A tryptophan on one of the target's helices marks this binding site, with a second tryptophan a turn away and polar loops nearby. The target is ribonuclease H from Actinotignum urinale, and the binder is a 66-residue minibinder.

Target sequence: MAQKDDTPFGFQPTLDIFSQDTPQVPQSSQHDIFSTTAAASTPQNFSQYEQNTQPAHAHASPINATTGQLAHSIGGAFTGYDIVVATDGACKGNPGPGGWAWVNQLTGEYASGGSKYTTNNIMELTALINALETLDKRGRMLIRADSQYVINIVTKWARGWKAKGWKTASKKPVANKELVERLMAAYDARTGVTEFEWVRGHSGDAGNEFVDKQAVRESNKF

Starting binder: MDNREEIDALIEEAMRRIKRGGGKVSPEDIAAFDEVMMDFYQSEDLGDDELARFKRRLARLLAKLQ

Modelled complex:
């Protein structure tokens, strides 16, 4: 048995970044004020990821009365779903300082984080990766995003890219391959039905507006 | 409306037409649209000339997608 076998970092939760969140202490704690309660999310084992760049300082906002009030204001009629999560990424230059966020519109649970030097696509990927690695893997989930990039990766492109050696139809290398692989691992780990809804950004959708503001707020920390 | 928002709207319209076509859209036209989406959304920092080229590619595809 040559390598460590079948514990590549991708399928043991401790390898992902999950930012399965732990109590993160960002330099700004606005979100701590917003959410004042125990986390519903699974704690993260970050022993090896503290040395990385700061790609995602996730805040977990546990379910409580404050997040319940958020859920009331941003929740809609999402019949038949157990989880409805909006995701967004933002970047003040591309590349440049960026932020990401997601919110479960049904509970008000949310997370956000940022990076000093990133791209919009990386932040969009990171938001969804964090949501999928953090939220319950069971239950019917609706993912709501304004990123055609992320939605098409999961629903159409990634499987073909993998089958063709991670090249586009034009034979160009696929951008962000490692994040795409991690995203697909997190997506494939879900046992509940998982569906996507594209929402137009900046169009008054309450969940999208919330995560946009959080992602922008995170980008402004840099 | 900036040029990226306009291209997003054109992509959305193309997606609606492909769905509405219900199999009448040729596989070649679907593949060409998919390639435009891959090229566009993987590009992070497009200048006005590149955006104009994407708009022209989309206009040609939309003309084929009734």
């Amino acid at each position: 048995m040559a390598q460590k076998d079948d514990t590549p970092f991708g399928f043991q939760p401790t390898l992902d970044i999950f930012s399965q969140d732990t109590p993160q202490v960002p330099q700004s704690s606005q979100h701590d004020i917003f959410s004042t309660t125990a986390a519903a999310s699974t704690p993260q084992n970050f022993s090896q990821y503290e040395q990385n760049t700061q790609p995602a300082h996730a805040h977990a906002s546990p379910i409580n009365a404050t997040t319940g009030q958020l859920a009331h204001s941003i929740g809609g009629a999402f019949t038949g779903y157990d989880i409805v999560v909006a995701t967004d990424g933002a970047c003040k230059g591309n590349p440049g300082p960026g932020g990401w966020a997601w919110v479960n519109q049904l509970t008000g649970e949310y997370a956000s984080g940022g990076s000093k030097y990133t791209t919009n696509n990386i932040m969009e990927l990171t938001a969804l990766i964090n949501a999928l690695e953090t939220l319950d893997k069971r239950g019917r989930m609706l993912i709501r995003a304004d990123s055609q990039y992320v939605i098409n990766i999961v629903t159409k492109w990634a499987r073909g890219w993998k089958a063709k050696g991670w090249k586009t139809a034009s034979k160009k290398p696929v951008a962000n391959k490692e994040l795409v692989e991690r995203l697909m691992a997190a997506y494939d780990a879900r046992t509940g039905v998982t569906e996507f809804e594209w929402v137009r950004g900046h169009s008054g959708d309450a969940g999208n507006e919330f995560v946009d503001k959080q992602a922008v707020r995170e980008s402004n920390k840099f | 409306m900036d040029n990226r928002e306009e291209i997003d709207a054109l992509i959305e319209e193309a997606m609606r037409r492909i769905k509405r076509g219900g199999g009448k859209v040729s596989p070649e036209d679907i593949a060409a649209f998919d390639e435009v989406m891959m090229d566009f959304y993987q590009s992070e920092d497009l200048g006005d000339d590149e955006l104009a080229r994407f708009k022209r590619r989309l206009a040609r595809l939309l003309a084929k997608l009734q």

All structures and outcomes here are computed predictions, and none has been tested experimentally. Each design is made from, and compared with, the template, meaning the best binder so far.

Q: Binder Asp8, in helix 1, has no stable contact with the target, and loop residue Asp45 only grazes target Asn94. What do Asp8Lys and Asp45Gly do?

A: The pair is expected to enhance affinity and becomes the template. Neither position gains a contact, but the binder shifts: its Met38 reaches target Ala169 and its Gln42 reaches target Thr168, while its Glu44 loses some contact with Asn94. A more flexible loop or the changed charge may help, though neither mutation is tested alone.

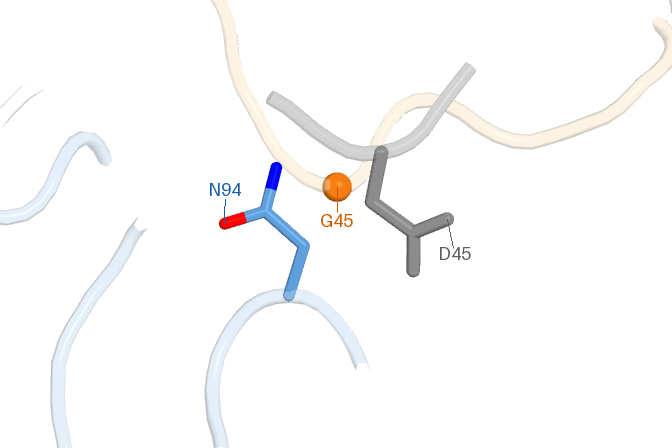
Asp45Gly beside target Asn94, with the old side chain in gray, the new one in orange and target residues in blue. Dashes in these pictures mark polar contacts in a single prediction; only those that persist from model to model count as bonds in the text.

Q: Binder Met38, in helix 2, rests against target Trp157, Trp161, Thr168 and Ala169, while loop residue Asp2 has no lasting contact. What follows from Asp2Thr with Met38Glu?

A: Predicted affinity is about the same, so the template stays. Thr2 remains unengaged. Glu38 still lies against both tryptophans and Thr168, and hydrogen-bonds to Trp161 and the Ala169 backbone. Those bonds may offset the cost of partly burying a charge.

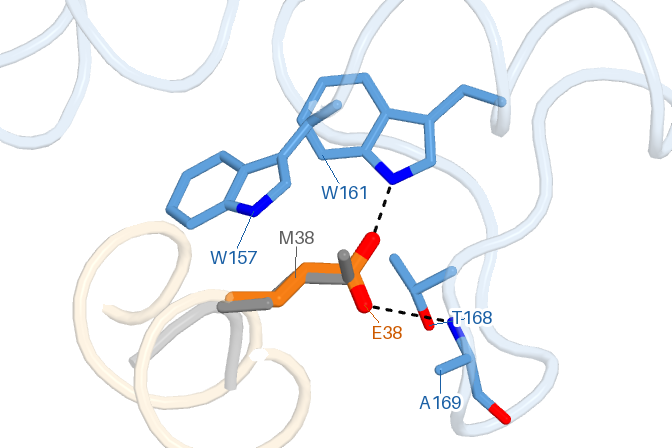
Met38Glu with target Trp157, Trp161, Thr168 and Ala169.

Q: Ser43, in the binder loop after helix 2, has no regular partner on the target. How does Ser43Asp fare?

A: This mutation is expected to enhance affinity, and it is carried forward. Asp43 just brushes target Lys172, and binder Glu44 gains a hydrogen bond to the backbone of target Asn120. Attraction to the lysine or a better-seated loop could be responsible.

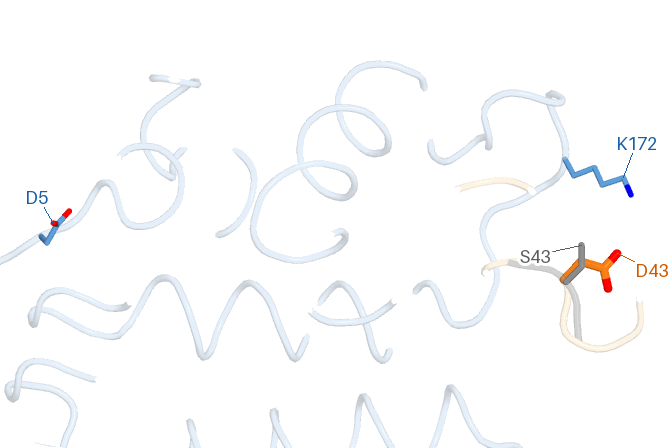
Ser43Asp with target Lys172 and Asp5.

Q: Binder Met15, in helix 1, leans on target Gln148. Binder Gln42, in helix 2, touches target Trp161 and Thr168 and hydrogen-bonds to the Ala175 backbone. What about Met15Gln with Gln42Asp?

A: Enhanced affinity is expected, and both mutations join the template. Gln15 hydrogen-bonds to Gln148. Asp42 keeps the backbone bond and leaves Trp161, nestling against target Thr168, Val174 and Ala175. Binder Asp39 now bonds to Thr168 and the target's Ala169 backbone. The shorter side chain at 42 may let helix 2 settle against this loop, but the gain belongs to the pair.

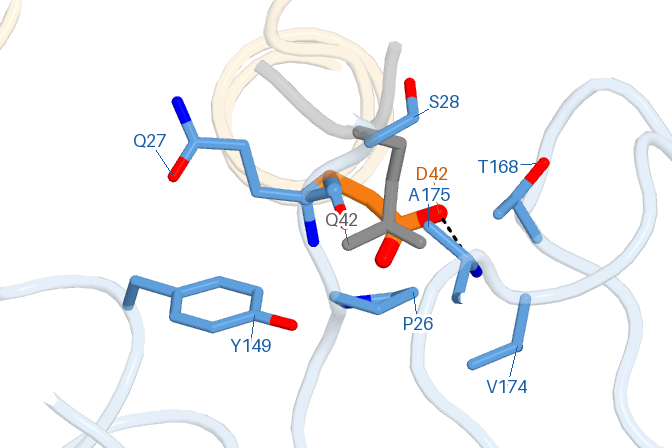
Gln42Asp with target Tyr149, Thr168, Val174 and Ala175.

Q: Binder Gln15 hydrogen-bonds to target Gln148. Does Gln15Arg make a difference?

A: Little change in affinity is expected, and Gln15 stays. Arg15 keeps the bond and also lies along Gln148, but binder Glu12 loses its salt bridge to target Arg200. The gain and loss may cancel.

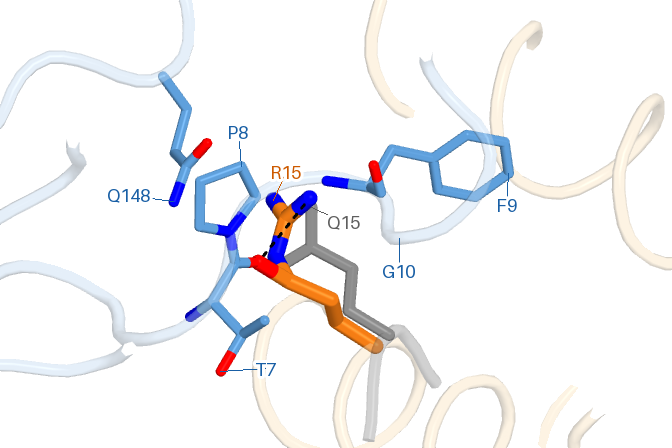
Gln15Arg with target Gln148, Thr7 and Phe9.

Q: Binder Arg20, in helix 1, has no persistent contact, while Met38 sits against the target's two tryptophans, Thr168 and Ala169. What happens with Arg20Lys and Met38Trp?

A: The design is expected to reduce affinity sharply and is set aside. Lys20 finds no partner, and Trp38 keeps all those neighbors except Ala169. A rigid, bulky ring may fit poorly where flexible methionine and glutamate can sit, although Arg20Lys cannot be ruled out.

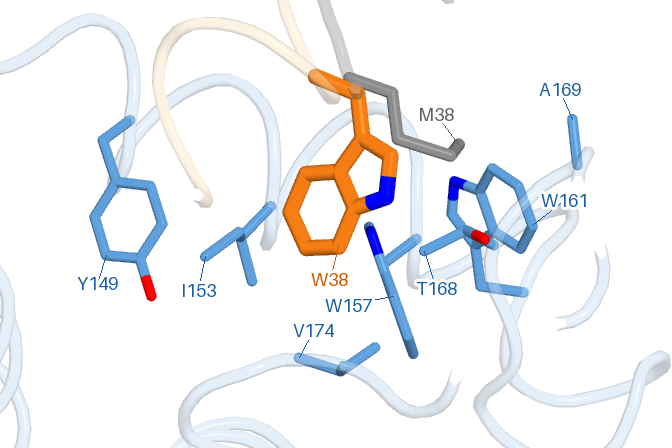
Met38Trp with target Trp157, Trp161, Thr168 and Ala169.

Q: Binder Asp42 fits against target Thr168, Val174 and Ala175, bonding to the Ala175 backbone. In the current template, binder Asp43 forms a salt bridge with target Lys172. How do Asp42Leu and Asp43His compare?

A: A large reduction in affinity is expected, so both aspartates stay. Leu42 turns to target Tyr149 and Trp161, and His43 has no stable contact. Binder Met38 loses Thr168 and Ala169, and binder Asp39 loses its bond to Thr168. Leucine cannot make the side-chain hydrogen bonds of aspartate, which may loosen the hold on this whole loop.

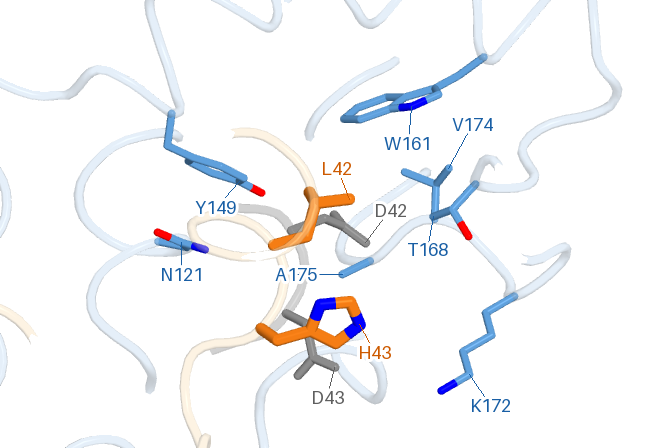
Asp42Leu and Asp43His with target Tyr149, Trp161, Lys172 and Ala175.

Q: Binder loop residue Glu44 hydrogen-bonds to target Asn94, Thr119 and Asn121, and to the backbone of Asn120 and Asn121. Binder Gln15 bonds to target Gln148. What comes of Gln15Leu with Glu44Met?

A: Together they are expected to reduce affinity greatly, and neither is kept. Leu15 hardly reaches Gln148, and Met44 merely rests on Thr119. Losing the carboxylate's hydrogen-bond network is the likelier cause, though both positions give up polar contacts.

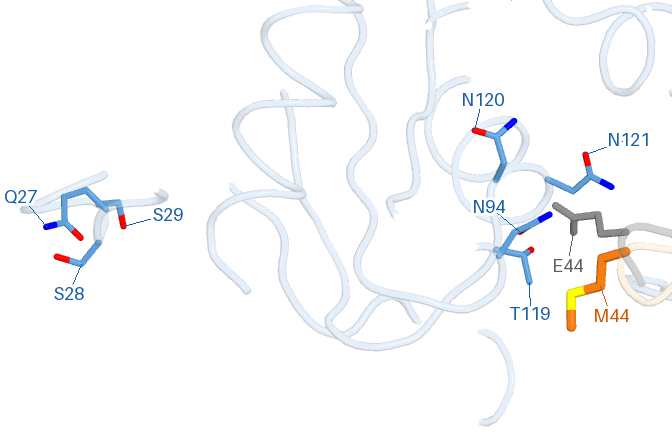
Glu44Met with target Asn94, Thr119, Asn120 and Asn121.

Q: Binder Met38 covers the target tryptophans, and binder Asp42 tucks against target Thr168, Val174 and Ala175. What is the effect of Met38Glu with Asp42Gln?

A: Expected affinity is much reduced, and the template stands. Glu38 bonds as it did before. Gln42 returns to Trp161, keeping the Ala175 backbone bond, and binder Asp39 loses its hold on target Thr168 and Ala169. Since Glu38 was tolerated in an earlier template that had Gln42, the longer side chain at 42 is the main suspect, but it is not isolated here.

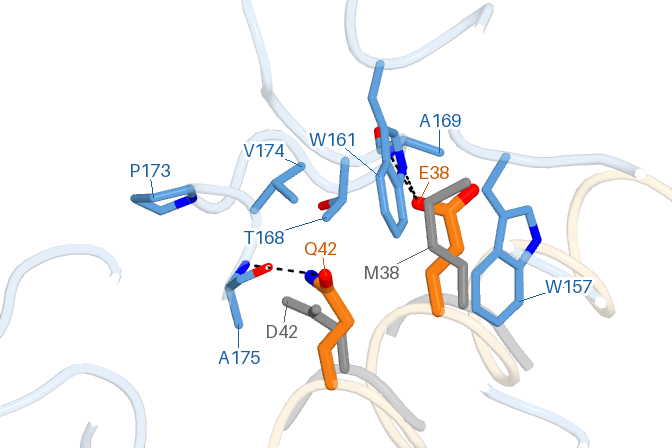
Asp42Gln and Met38Glu with target Trp157, Trp161, Thr168 and Ala175.

Q: Binder Asp39, in helix 2, hydrogen-bonds to target Thr168 and Ser170 and to the backbone of Ala169 and Ser170. What does Asp39Ala do?

A: It is expected to reduce affinity, so Asp39 remains. Ala39 makes no lasting contact. A carboxylate can accept bonds from the loop's hydroxyls and backbone amides, and a methyl group cannot, which probably explains the loss.

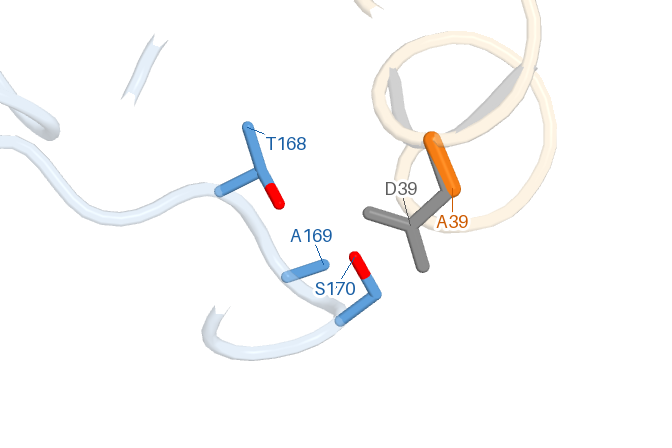
Asp39Ala with target Thr168, Ala169 and Ser170.

Q: The ring of binder Tyr41, in helix 2, lies against target Gln148, Tyr149 and Trp157, and its backbone bonds to target Asn121. How about Tyr41Asp?

A: This mutation is expected to reduce affinity severely and is dropped. The binder can no longer be placed on the target with confidence. A small, charged side chain probably cannot replace a broad ring among these largely aromatic neighbors.

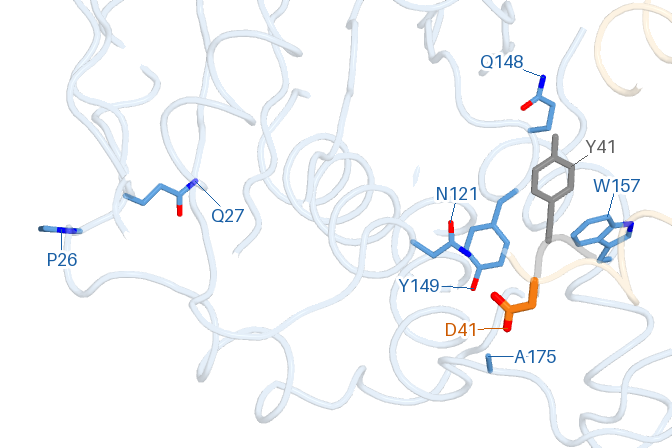
Tyr41Asp with target Asn121, Gln148, Tyr149 and Trp157.

Q: Binder Lys19, in helix 1, hydrogen-bonds to target Thr7. Binder Asp34, in helix 2, forms a salt bridge with target Lys156 and bonds to Trp157. What results from Lys19Ala with Asp34Asn?

A: Affinity is expected to stay about level, and the template is unchanged. Ala19 loses Thr7, and Asn34 only skims Lys156 and Trp157. Water may compete for these polar contacts, leaving them worth little.

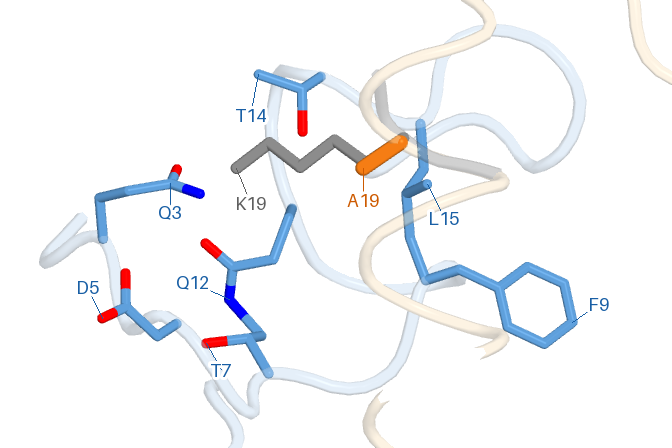
Lys19Ala with target Thr7, Asp5 and Phe9.

Q: Binder Asp39 and Asp42 both hydrogen-bond to the target loop running from Thr168 to Ala175. What if they are changed by Asp39Tyr and Asp42Trp?

A: A steep reduction in affinity is expected, and the design is discarded. No reliable binding position emerges. The large rings likely crowd the loop while removing the carboxylates that held it, and their separate effects are unknown.

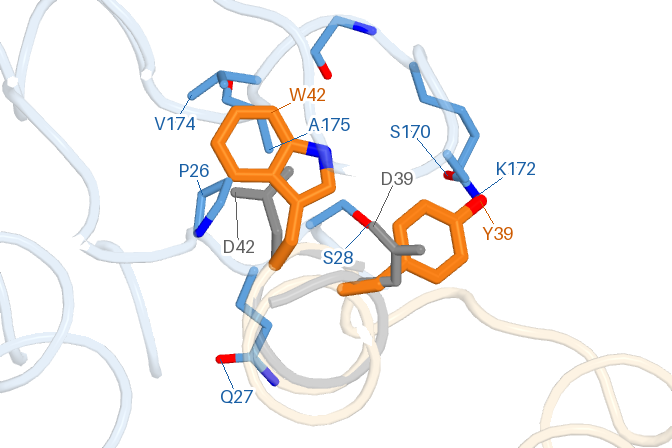
Asp42Trp and Asp39Tyr laid onto the template's pose, with target Ser170, Lys172, Val174 and Ala175.

Q: Binder Asp43 pairs with the positive charge of target Lys172. Where does Asp43Asn lead?

A: No appreciable change in affinity is expected, and Asp43 is retained. Asn43 makes only glancing contact with Lys172. The salt bridge thus seems dispensable, and the earlier gain over serine may owe more to loop shape than to charge.

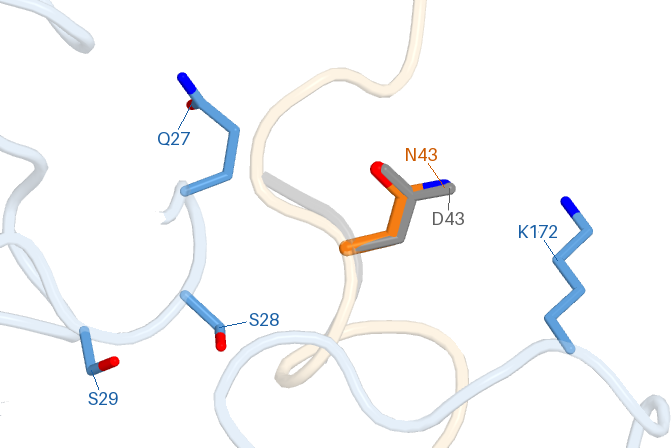
Asp43Asn with target Lys172, Gln27 and Ser28.

Q: Binder Asp43 meets target Lys172, and binder Glu44 bonds to target Asn94, Thr119, Asn120 and Asn121. What do Asp43Leu and Glu44Ile bring?

A: These mutations are expected to reduce affinity drastically, and neither is adopted. The prediction yields no trustworthy arrangement of the complex. As with Glu44Met, a nonpolar side chain cannot satisfy the polar pocket, though Leu43 may also contribute.

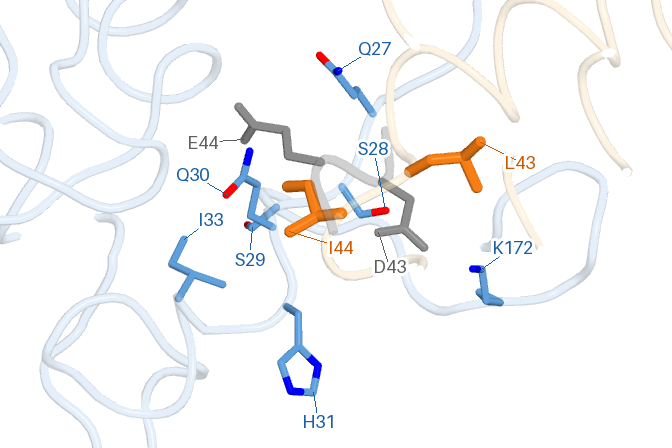
Glu44Ile and Asp43Leu laid onto the template's pose, with target Lys172, Gln27 and Ser28.

The best design overall carries Asp8Lys, Met15Gln, Gln42Asp, Ser43Asp and Asp45Gly. Its interface is modelled with confidence, and its predicted affinity is far higher than that of the starting binder.

Final binder: MDNREEIKALIEEAQRRIKRGGGKVSPEDIAAFDEVMMDFYDDEGLGDDELARFKRRLARLLAKLQ

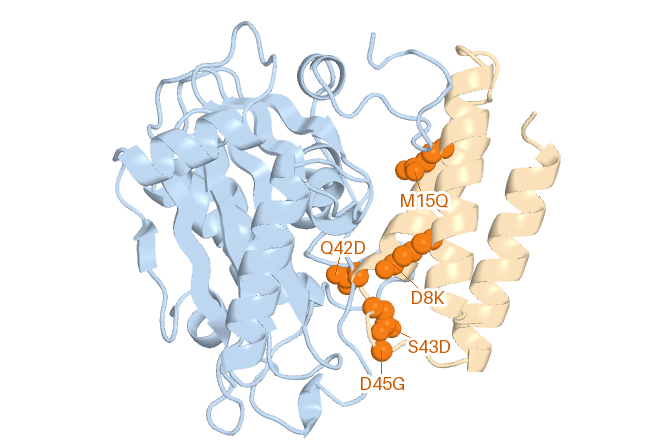
The final complex, with the target in pale blue, the binder in pale orange and side chains that differ from the start as orange spheres.

The predictions favor a binder that meets this target mainly through helix 2 and the loop after it. They favor an aromatic ring at binder position 41, against target Gln148, Tyr149 and Trp157, and a flexible side chain such as methionine at 38, over the tryptophans. Short carboxylates at binder 39 and 42 suit the target loop from Thr168 to Ala175, and glutamate at 44 suits the polar pocket of target Asn94, Thr119, Asn120 and Asn121. The single mutations at 39 and 41 give the most direct evidence, while the case for 38, 42 and 44 rests on paired changes.

There is more freedom elsewhere: binder 43 accepts aspartate or asparagine, 15 accepts glutamine or arginine, and the bonds made by 19 and 34 appear optional. The predictions argue against shrinking Tyr41 to a charged residue, putting bulky rings at 38, 39 or 42, and trading the carboxylates at 39, 42 or 44 for nonpolar side chains.